Engineer: The target is the antitoxin Xre-like helix-turn-helix domain-containing protein from Leisingera sp., possibly just one domain of it: MTVDEDELRAIMGAVQRLFALWQLTDEQSAVLLGVTEKTWVRFRSGDHDGPIAADIWKRAANLLSIHASLQVLIGKPQCLKWIHRPNSAPMFAGQSALNTMIDGGLPAIERVKEYLQAELAQ

The starting nanobody, numbered sequentially along its chain: QVQLQESGGGLVQAGGSLRLSCTASGRLFRNSLMGWFRQAPGKEREFVATVIGNLELTDYADSVKGRFTISRDNAKNTVYLQMNSLKPEDTAVYYCAAVLNLERPGSGSSWYWGQGTQVTVSS

A model of the two together, with the target as the first chain:
């Protein structure tokens, strides 16, 4: 599966900016995106090859959707802090959303996105 | 089903400024991504800037950082590119682009592209 180079650049640039605003380490960023830390550092510098795995694309899209939902639900600046806060909702069970997603990978990222979208619908 | 229309291009002297506008006809989600790309003759299209929603999640190519500013008016479905301190190497056709379906991860690209507007910077 290939994605247009321009589309890849735009999406990955947006993800890079989001991770900077979330103040993630390179290690956290790599795990969330499903890549090695070395690959993440190359992406961060704007140096990446063309095609990427569908899994990485899905992670990127879901993380951007999470941020968009948070901006609507709670606004700035709290939308940037929410992912770090311990959360007692059943799906987080006292973990932060960030750690939930790091531990659970793409399925957990999808669940967090769905959780926030359900909150928007209420 | 969405069309993008750019405007604001033209001829300008080096060091000058231009402001590009891009208006979407059709539905945009509030969390959509809009942005600008450019293509000089004989070169590949390159990324310029993007913005998501009404928020300050923006990204810029290194070559334009500090000189160009992207902004968005969601009420008008319009994105702007303020281009200052223009250089001859900024000469290109500038394309507006938008992703309307951030809510459908895993599908193919859903980018929409405008027809482009010419920016020419003379020395």
């Amino acid at each position: 599966m290939t994605v247009d180079e321009d589309e890849l650049r735009a999406i990955m640039g947006a993800v890079q900016r989001l991770f900077a605003l979330w103040q993630l380490t390179d290690e956290q960023s790599a795990v969330l995106l499903g890549v090695t830390e070395k690959t993440w550092v190359r992406f961060r510098s704007g140096d990446h090859d063309g095609p990427i795995a569908a899994d990485i694309w899905k992670r990127a899209a879901n993380l951007l959707s999470i941020h968009a939902s948070l901006q609507v639900l709670i606004g700035k600046p709290q939308c940037l802090k929410w992912i770090h806060r311990p959360n007692s909702a059943p799906m987080f069970a006292g973990q932060s959303a960030l750690n939930t997603m790091i531990d659970g990978g793409l399925p957990a990222i999808e669940r967090v996105k769905e959780y926030l979208q359900a909150e928007l619908a209420q | 089903q969405v069309q993008l229309q750019e405007s604001g291009g033209g001829l300008v002297q080096a060091g000058g400024s231009l402001r590009l506008s891009c208006t979407a006809s059709g539905r945009l989600f509030r969390n959509s991504l809009m942005g600008w790309f450019r293509q000089a003759p004989g070169k590949e299209r390159e990324f310029v800037a993007t913005v998501i929603g009404n928020l300050e999640l923006t990204d810029y190519a290194d070559s334009v950082k500090g000189r160009f500013t992207i902004s968005r008016d969601n009420a008008k479905n319009t994105v702007y590119l303020q281009m200052n301190s223009l250089k001859p190497e900024d000469t290109a056709v500038y394309y507006c682009a938008a992703v309307l379906n951030l809510e459908r991860p895993g599908s193919g690209s859903s980018w929409y592209w405008g027809q482009g507007t010419q920016v020419t910077v003379s020395s």

All structures and binding outcomes here are computed from modelled interfaces, not measured.

Engineer: The first trial is Glu103Ser+Gly106Tyr, in CDR3. Glu103 hydrogen-bonds to the target's Ser65 and Gln117, while Gly106 has no steady contact. Is the pair worth keeping?

Analyst: No, predicted binding declines. The variant has no reliable pose, and either replacement could be responsible.

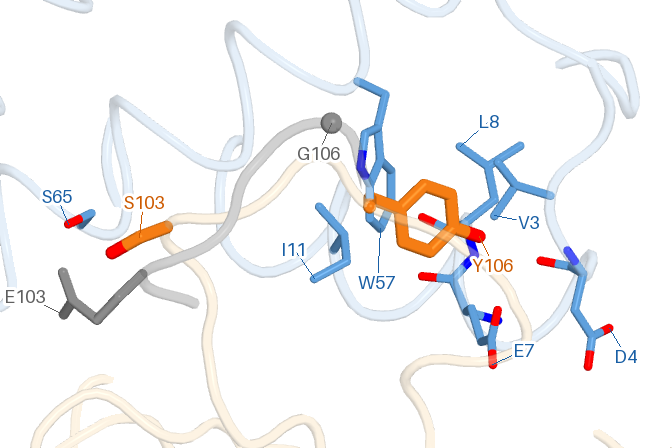
Glu103Ser+Gly106Tyr laid onto the earlier pose near target Trp57 and Ser65, with old side chains gray, new ones orange and target residues blue. Here and below, any dashes link polar atoms that lie close in one sampled model; the description keeps to bonds found in a majority of the models.

Engineer: Would Glu103Ile alone, at that hydrogen-bonding position, make a stronger or weaker candidate?

Analyst: Weaker, the prediction suggests, with no dependable pose. Isoleucine's side chain cannot hydrogen-bond, which probably matters here.

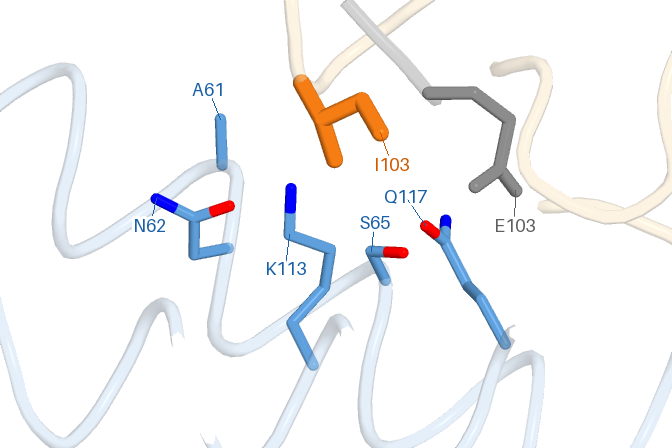
Glu103Ile with target Ser65, Lys113 and Gln117.

Engineer: CDR3's Trp111 rests on the target's Glu7 and Ala10. Claim: Trp111Val beats the running best. Agree?

Analyst: Disagree; it is predicted to bind worse, and its placement is uncertain. Valine may be too small to cover that helix surface.

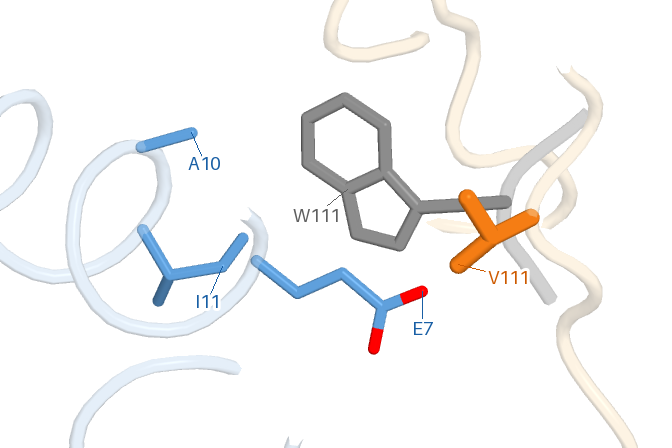
Trp111Val laid onto the earlier pose, with target Glu7, Ala10 and Ile11.

Engineer: Does Glu103Ala, at the position bonding to the target's Ser65 and Gln117, make a better binder?

Analyst: No, a worse one in the model, again without a trustworthy pose. Small alanine fails as isoleucine does, which points to the missing carboxylate rather than crowding.

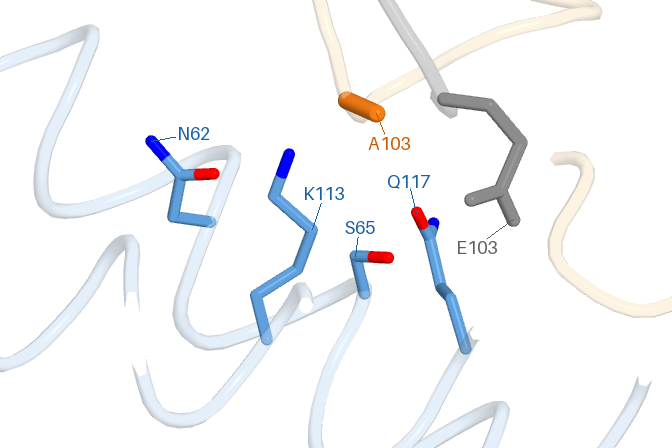
Glu103Ala with target Ser65, Lys113 and Gln117.

Engineer: CDR2's Leu57 lies against the target's Arg17 and Leu18, and CDR3's Ser109 hydrogen-bonds to target Glu7. Would Leu57Tyr+Ser109Gly be worth adopting?

Analyst: No, computed binding falls and no clear pose emerges. The bulkier ring or the lost hydroxyl could be the cause.

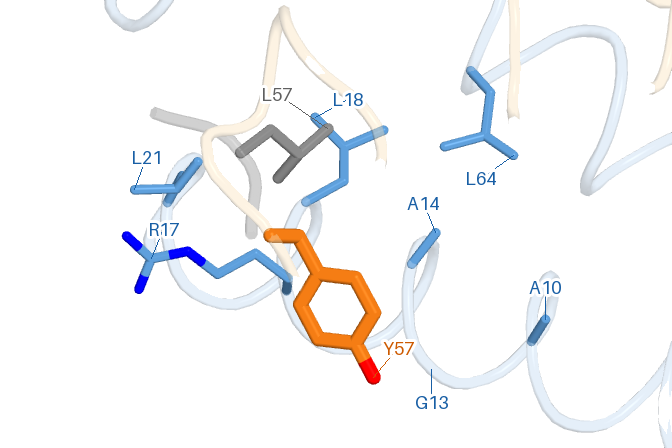
Leu57Tyr with target Ala14, Arg17 and Leu18.

Engineer: In CDR2, Leu55 contacts the target's Gln71 and Thr58 grazes its Arg17. Is Leu55Gly+Thr58Ile stronger or weaker?

Analyst: Weaker, by prediction. The pose is too uncertain for contacts to explain why. The starting design remains the running best.

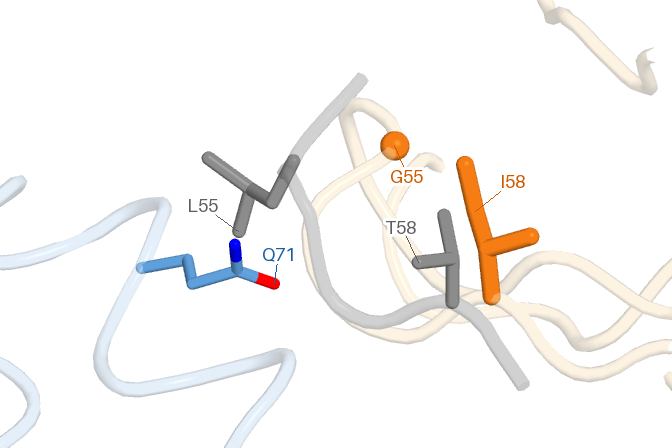
Leu55Gly+Thr58Ile with target Gln71.

Engineer: Back to Trp111, over the target's Glu7 and Ala10. Claim: Trp111Phe is a better binder than the running best.

Analyst: Agree, it is predicted to bind better and becomes the running best. Phe111 sits against target Asp6 and Glu7, although the binder's Glu103 loses its bond to target Ser65. Given valine's result, the site seems to want an aromatic face, with the smaller ring fitting better.

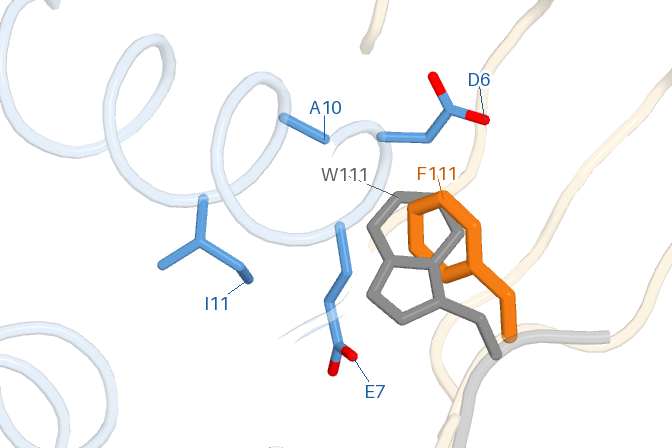
Trp111Phe with target Asp6, Glu7, Ala10 and Ile11.

Engineer: Gly106 now brushes the target's Trp57. Does Gly106Tyr alone improve the binder?

Analyst: Yes, in the model, and it carries forward. Tyr106 packs against Trp57, and the backbone of binder Ser110 gains a hydrogen bond to target Glu7, while binder Pro105 leaves target Trp57 and Ala61. Aromatic packing plausibly explains the gain. That casts suspicion on Glu103Ser in the first trial, though the background differs.

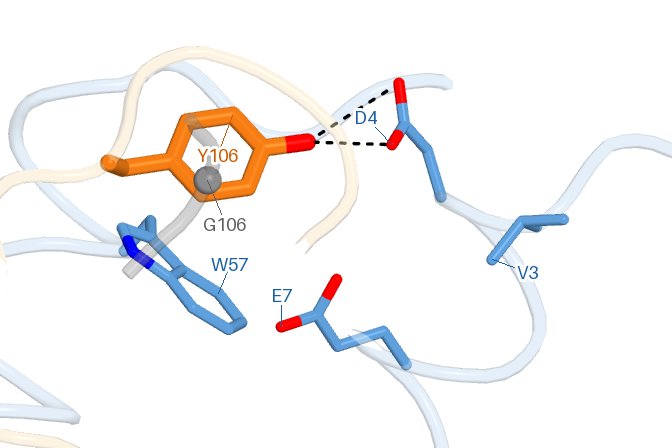
Gly106Tyr with target Asp4, Glu7 and Trp57.

Engineer: Next is Asn54Gly+Glu56Asp in CDR2, together with Leu102Val+Pro105Ala in CDR3. Glu56 forms a salt bridge with the target's Lys76, Leu102 touches its Leu64, and the other two have no steady partner. Worth keeping?

Analyst: Yes, predicted binding improves, so all four stay. Asp56 keeps the salt bridge and also packs against Lys76, Gly54 skims target Gln71, and Val102 and Ala105 meet target Ile11. Binder Leu57 gains target His67, while binder Phe47 loses target Ala10. Smaller side chains may let the loops settle closer, but no single replacement can take the credit.

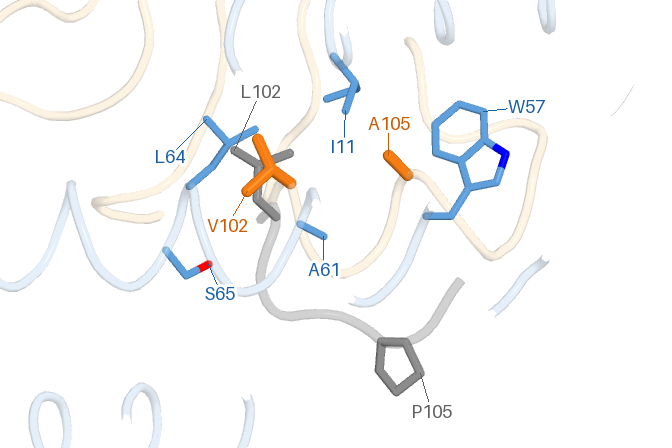
Leu102Val+Pro105Ala with target Ile11, Trp57, Ala61 and Leu64.

Engineer: With Asp56 paired to the target's Lys76, would Asp56Asn be a stronger or weaker candidate?

Analyst: Far weaker, by prediction. Asn56 holds no steady contact, and new packing by binder Thr50 and Leu55 doesn't compensate. Asparagine is nearly aspartate's shape but neutral, so the negative charge is probably what counts.

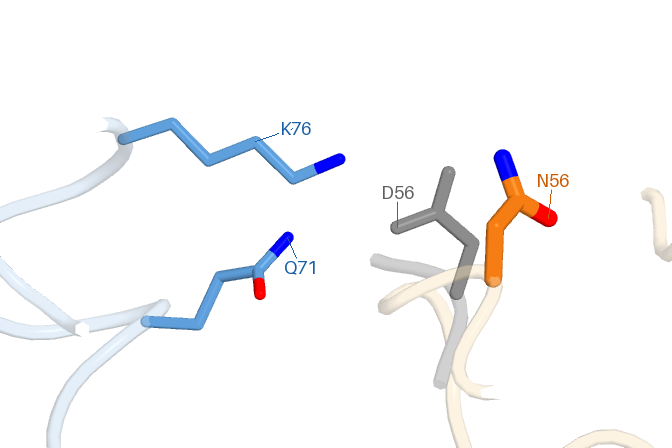
Asp56Asn with target Gln71 and Lys76.

Engineer: CDR1's Asn31 touches and hydrogen-bonds to the target's Ser65. Claim: Asn31Leu binds better than the running best.

Analyst: Disagree; it is predicted to be about equal, so Asn31 stays. Leu31 keeps the packing without the bond. Binder Arg30 loses target Leu120, and binder Glu103 loses target Lys113. The contacts don't explain why these losses cost so little.

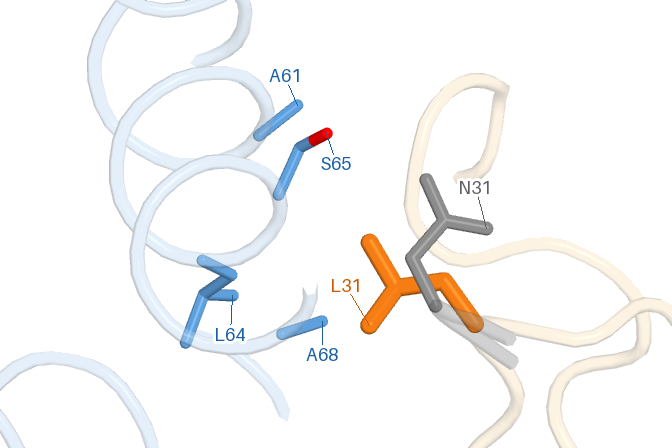
Asn31Leu with target Leu64, Ser65 and Ala68.

Engineer: Glu103 now lies against the target's Ala61, Ser65 and Lys113, hydrogen-bonds to Ser65 and Gln117, and forms a salt bridge with Lys113. Does Glu103Tyr make a better binder?

Analyst: No, a worse one in the model. Tyr103 merely rests on Ser65, and binder Asn31 loses its hold on that serine. A neutral ring apparently cannot take over the carboxylate's polar network.

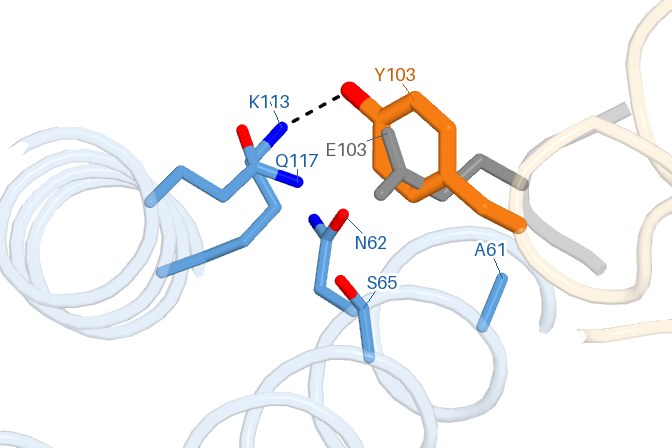
Glu103Tyr with target Ala61, Ser65, Lys113 and Gln117.

Engineer: Would Glu103Ser alone, amid those same partners, be worth adopting?

Analyst: No, expected binding declines. Ser103 still hydrogen-bonds to target Ser65 but loses Lys113 and Gln117. Polarity alone seems insufficient without glutamate's reach and charge.

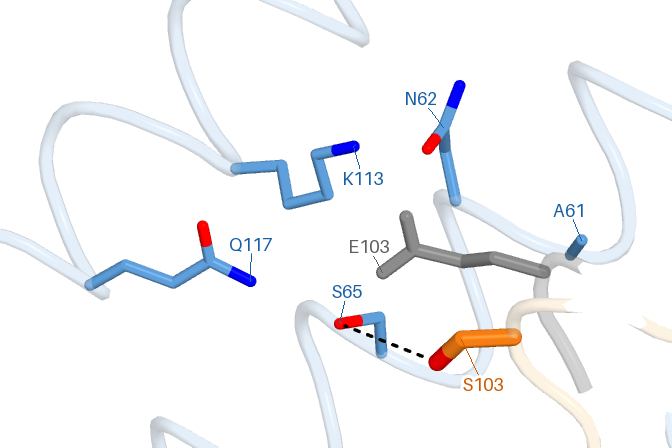
Glu103Ser with target Ser65, Lys113 and Gln117.

Engineer: CDR2's Ile52 sits against the target's Ala14 and Leu64, and CDR3's Gly108 just grazes its Glu7. Is Ile52Leu+Gly108Glu stronger or weaker?

Analyst: Stronger, the prediction says, and it is the new running best. Leu52 lightly touches target Leu64, His67 and Ala68, and Glu108 brushes target Met1. Binder Leu33 gains target Ile11, while Ser110 loses its backbone bond to target Glu7. These modest shifts don't clearly explain the gain or say which replacement brings it.

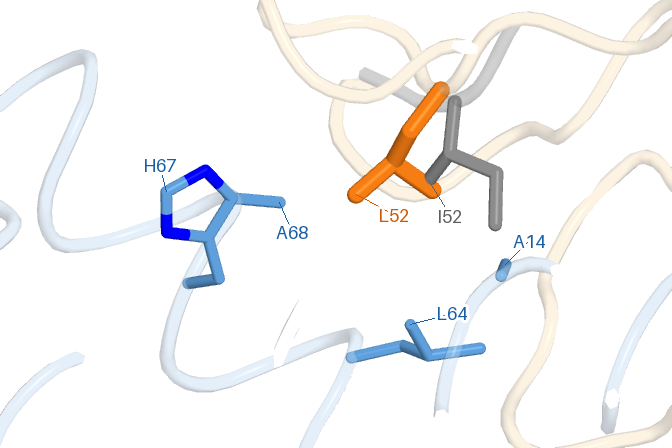
Ile52Leu with target Ala14, Leu64, His67 and Ala68.

Engineer: CDR1's Arg30 contacts the target's Ala68 and Leu120, and Leu55 now has no steady partner. Claim: Arg30Ser+Leu55Gly beats the running best.

Analyst: Agree, modelled binding is better, and both are kept. Ser30 skims target Ala68 and Val72, and Gly55 has no stable contact. Binder Leu52 now packs against Ala68, and Ser110 regains its backbone bond to target Glu7. Trimming bulk may help neighbours seat. Leu55Gly also appeared in an unfavorable pair, so its own effect is unresolved.

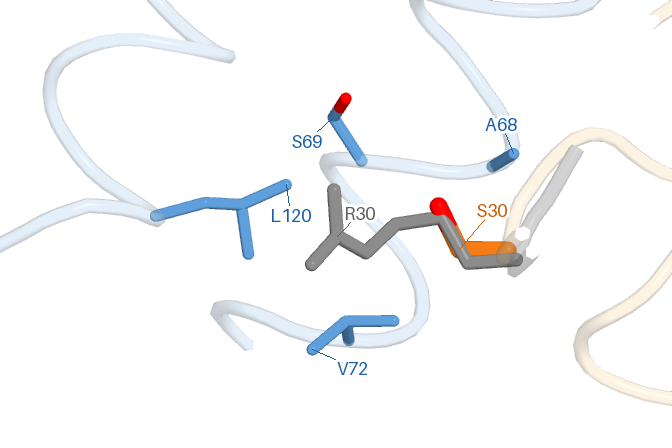
Arg30Ser with target Ala68, Val72 and Leu120.

Engineer: Glu103 still engages the target's Ser65, Lys113 and Gln117, and Ser109 only brushes its Glu7. Does Glu103Trp+Ser109Val improve the binder?

Analyst: No, it is predicted to be worse. Trp103 keeps only packing on Ser65, Val109 meets target Trp57, and binder Ser110 loses its bonds to Glu7, despite some gains elsewhere. Losing the glutamate is the likely cause, given the single replacements there, but Val109 may contribute.

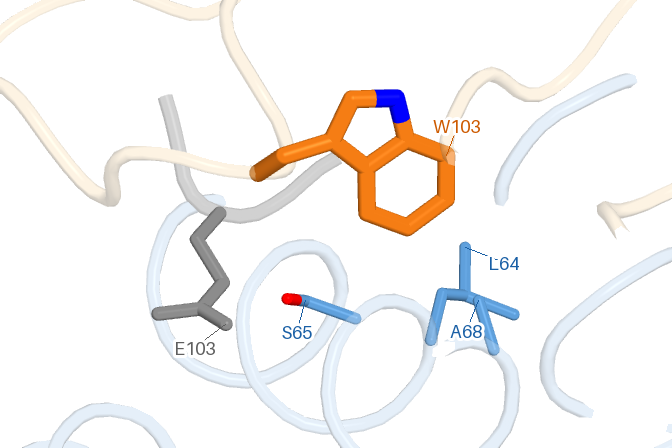
Glu103Trp with target Leu64, Ser65 and Ala68, the old binder laid onto the new pose.

Engineer: Asn31 bonds to the target's Ser65, and Leu57 nestles among its Ala14, Arg17, Leu18 and His67. Would Asn31Tyr+Leu57Phe be worth keeping?

Analyst: No, predicted binding drops sharply, and the pose shifts. Tyr31 moves to target Ala68, Gln71 and Val72, and Phe57 to target Gly13, Ala14 and Arg17. Binder Leu33, Leu52 and Asp56 lose contacts, which new salt bridges from binder Arg45 don't offset. One or both rings may be too bulky for the original fit.

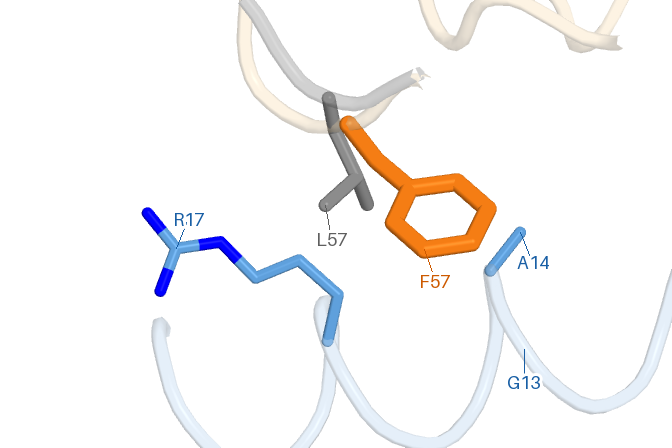
Leu57Phe with target Gly13, Ala14 and Arg17, the old binder laid onto the new pose.

Engineer: Which design comes out best overall?

Analyst: The one carrying Arg30Ser+Ile52Leu+Asn54Gly+Leu55Gly+Glu56Asp+Leu102Val+Pro105Ala+Gly106Tyr+Gly108Glu+Trp111Phe. It is predicted to bind far better than the start, with a confidently modelled interface.

Its sequence is: QVQLQESGGGLVQAGGSLRLSCTASGRLFSNSLMGWFRQAPGKEREFVATVLGGGDLTDYADSVKGRFTISRDNAKNTVYLQMNSLKPEDTAVYYCAAVLNVERAYSESSFYWGQGTQVTVSS

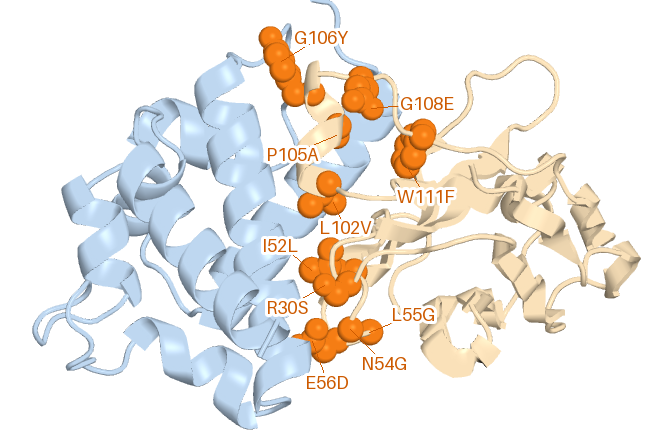
The final complex, with the target pale blue, the binder pale orange and side chains that differ from the start as orange spheres.

Engineer: What does this target want from a binder?

Analyst: The predictions favor glutamate at binder position 103, reaching the target's Ser65, Lys113 and Gln117, and an acid at 56 near target Lys76. In the final model, Asp56 packs against that lysine and hydrogen-bonds to target His67, without the earlier salt bridge. They also favor aromatic rings in CDR3: tyrosine at 106 on target Trp57, and phenylalanine at 111 on target Asp6 and Glu7.

Binder Leu33, Leu52, Leu57 and Val102 supply aliphatic packing against the target's helices. Binder Arg45 and Asp59 pair with target Asp6 and Arg9, and binder Ser110 bonds to target Glu7, though none of those three is varied.

The predictions argue against neutralizing 56 or 103, or shrinking 111 to valine. Aromatic rings at 31 and 57 also look risky, but that evidence comes only from paired replacements.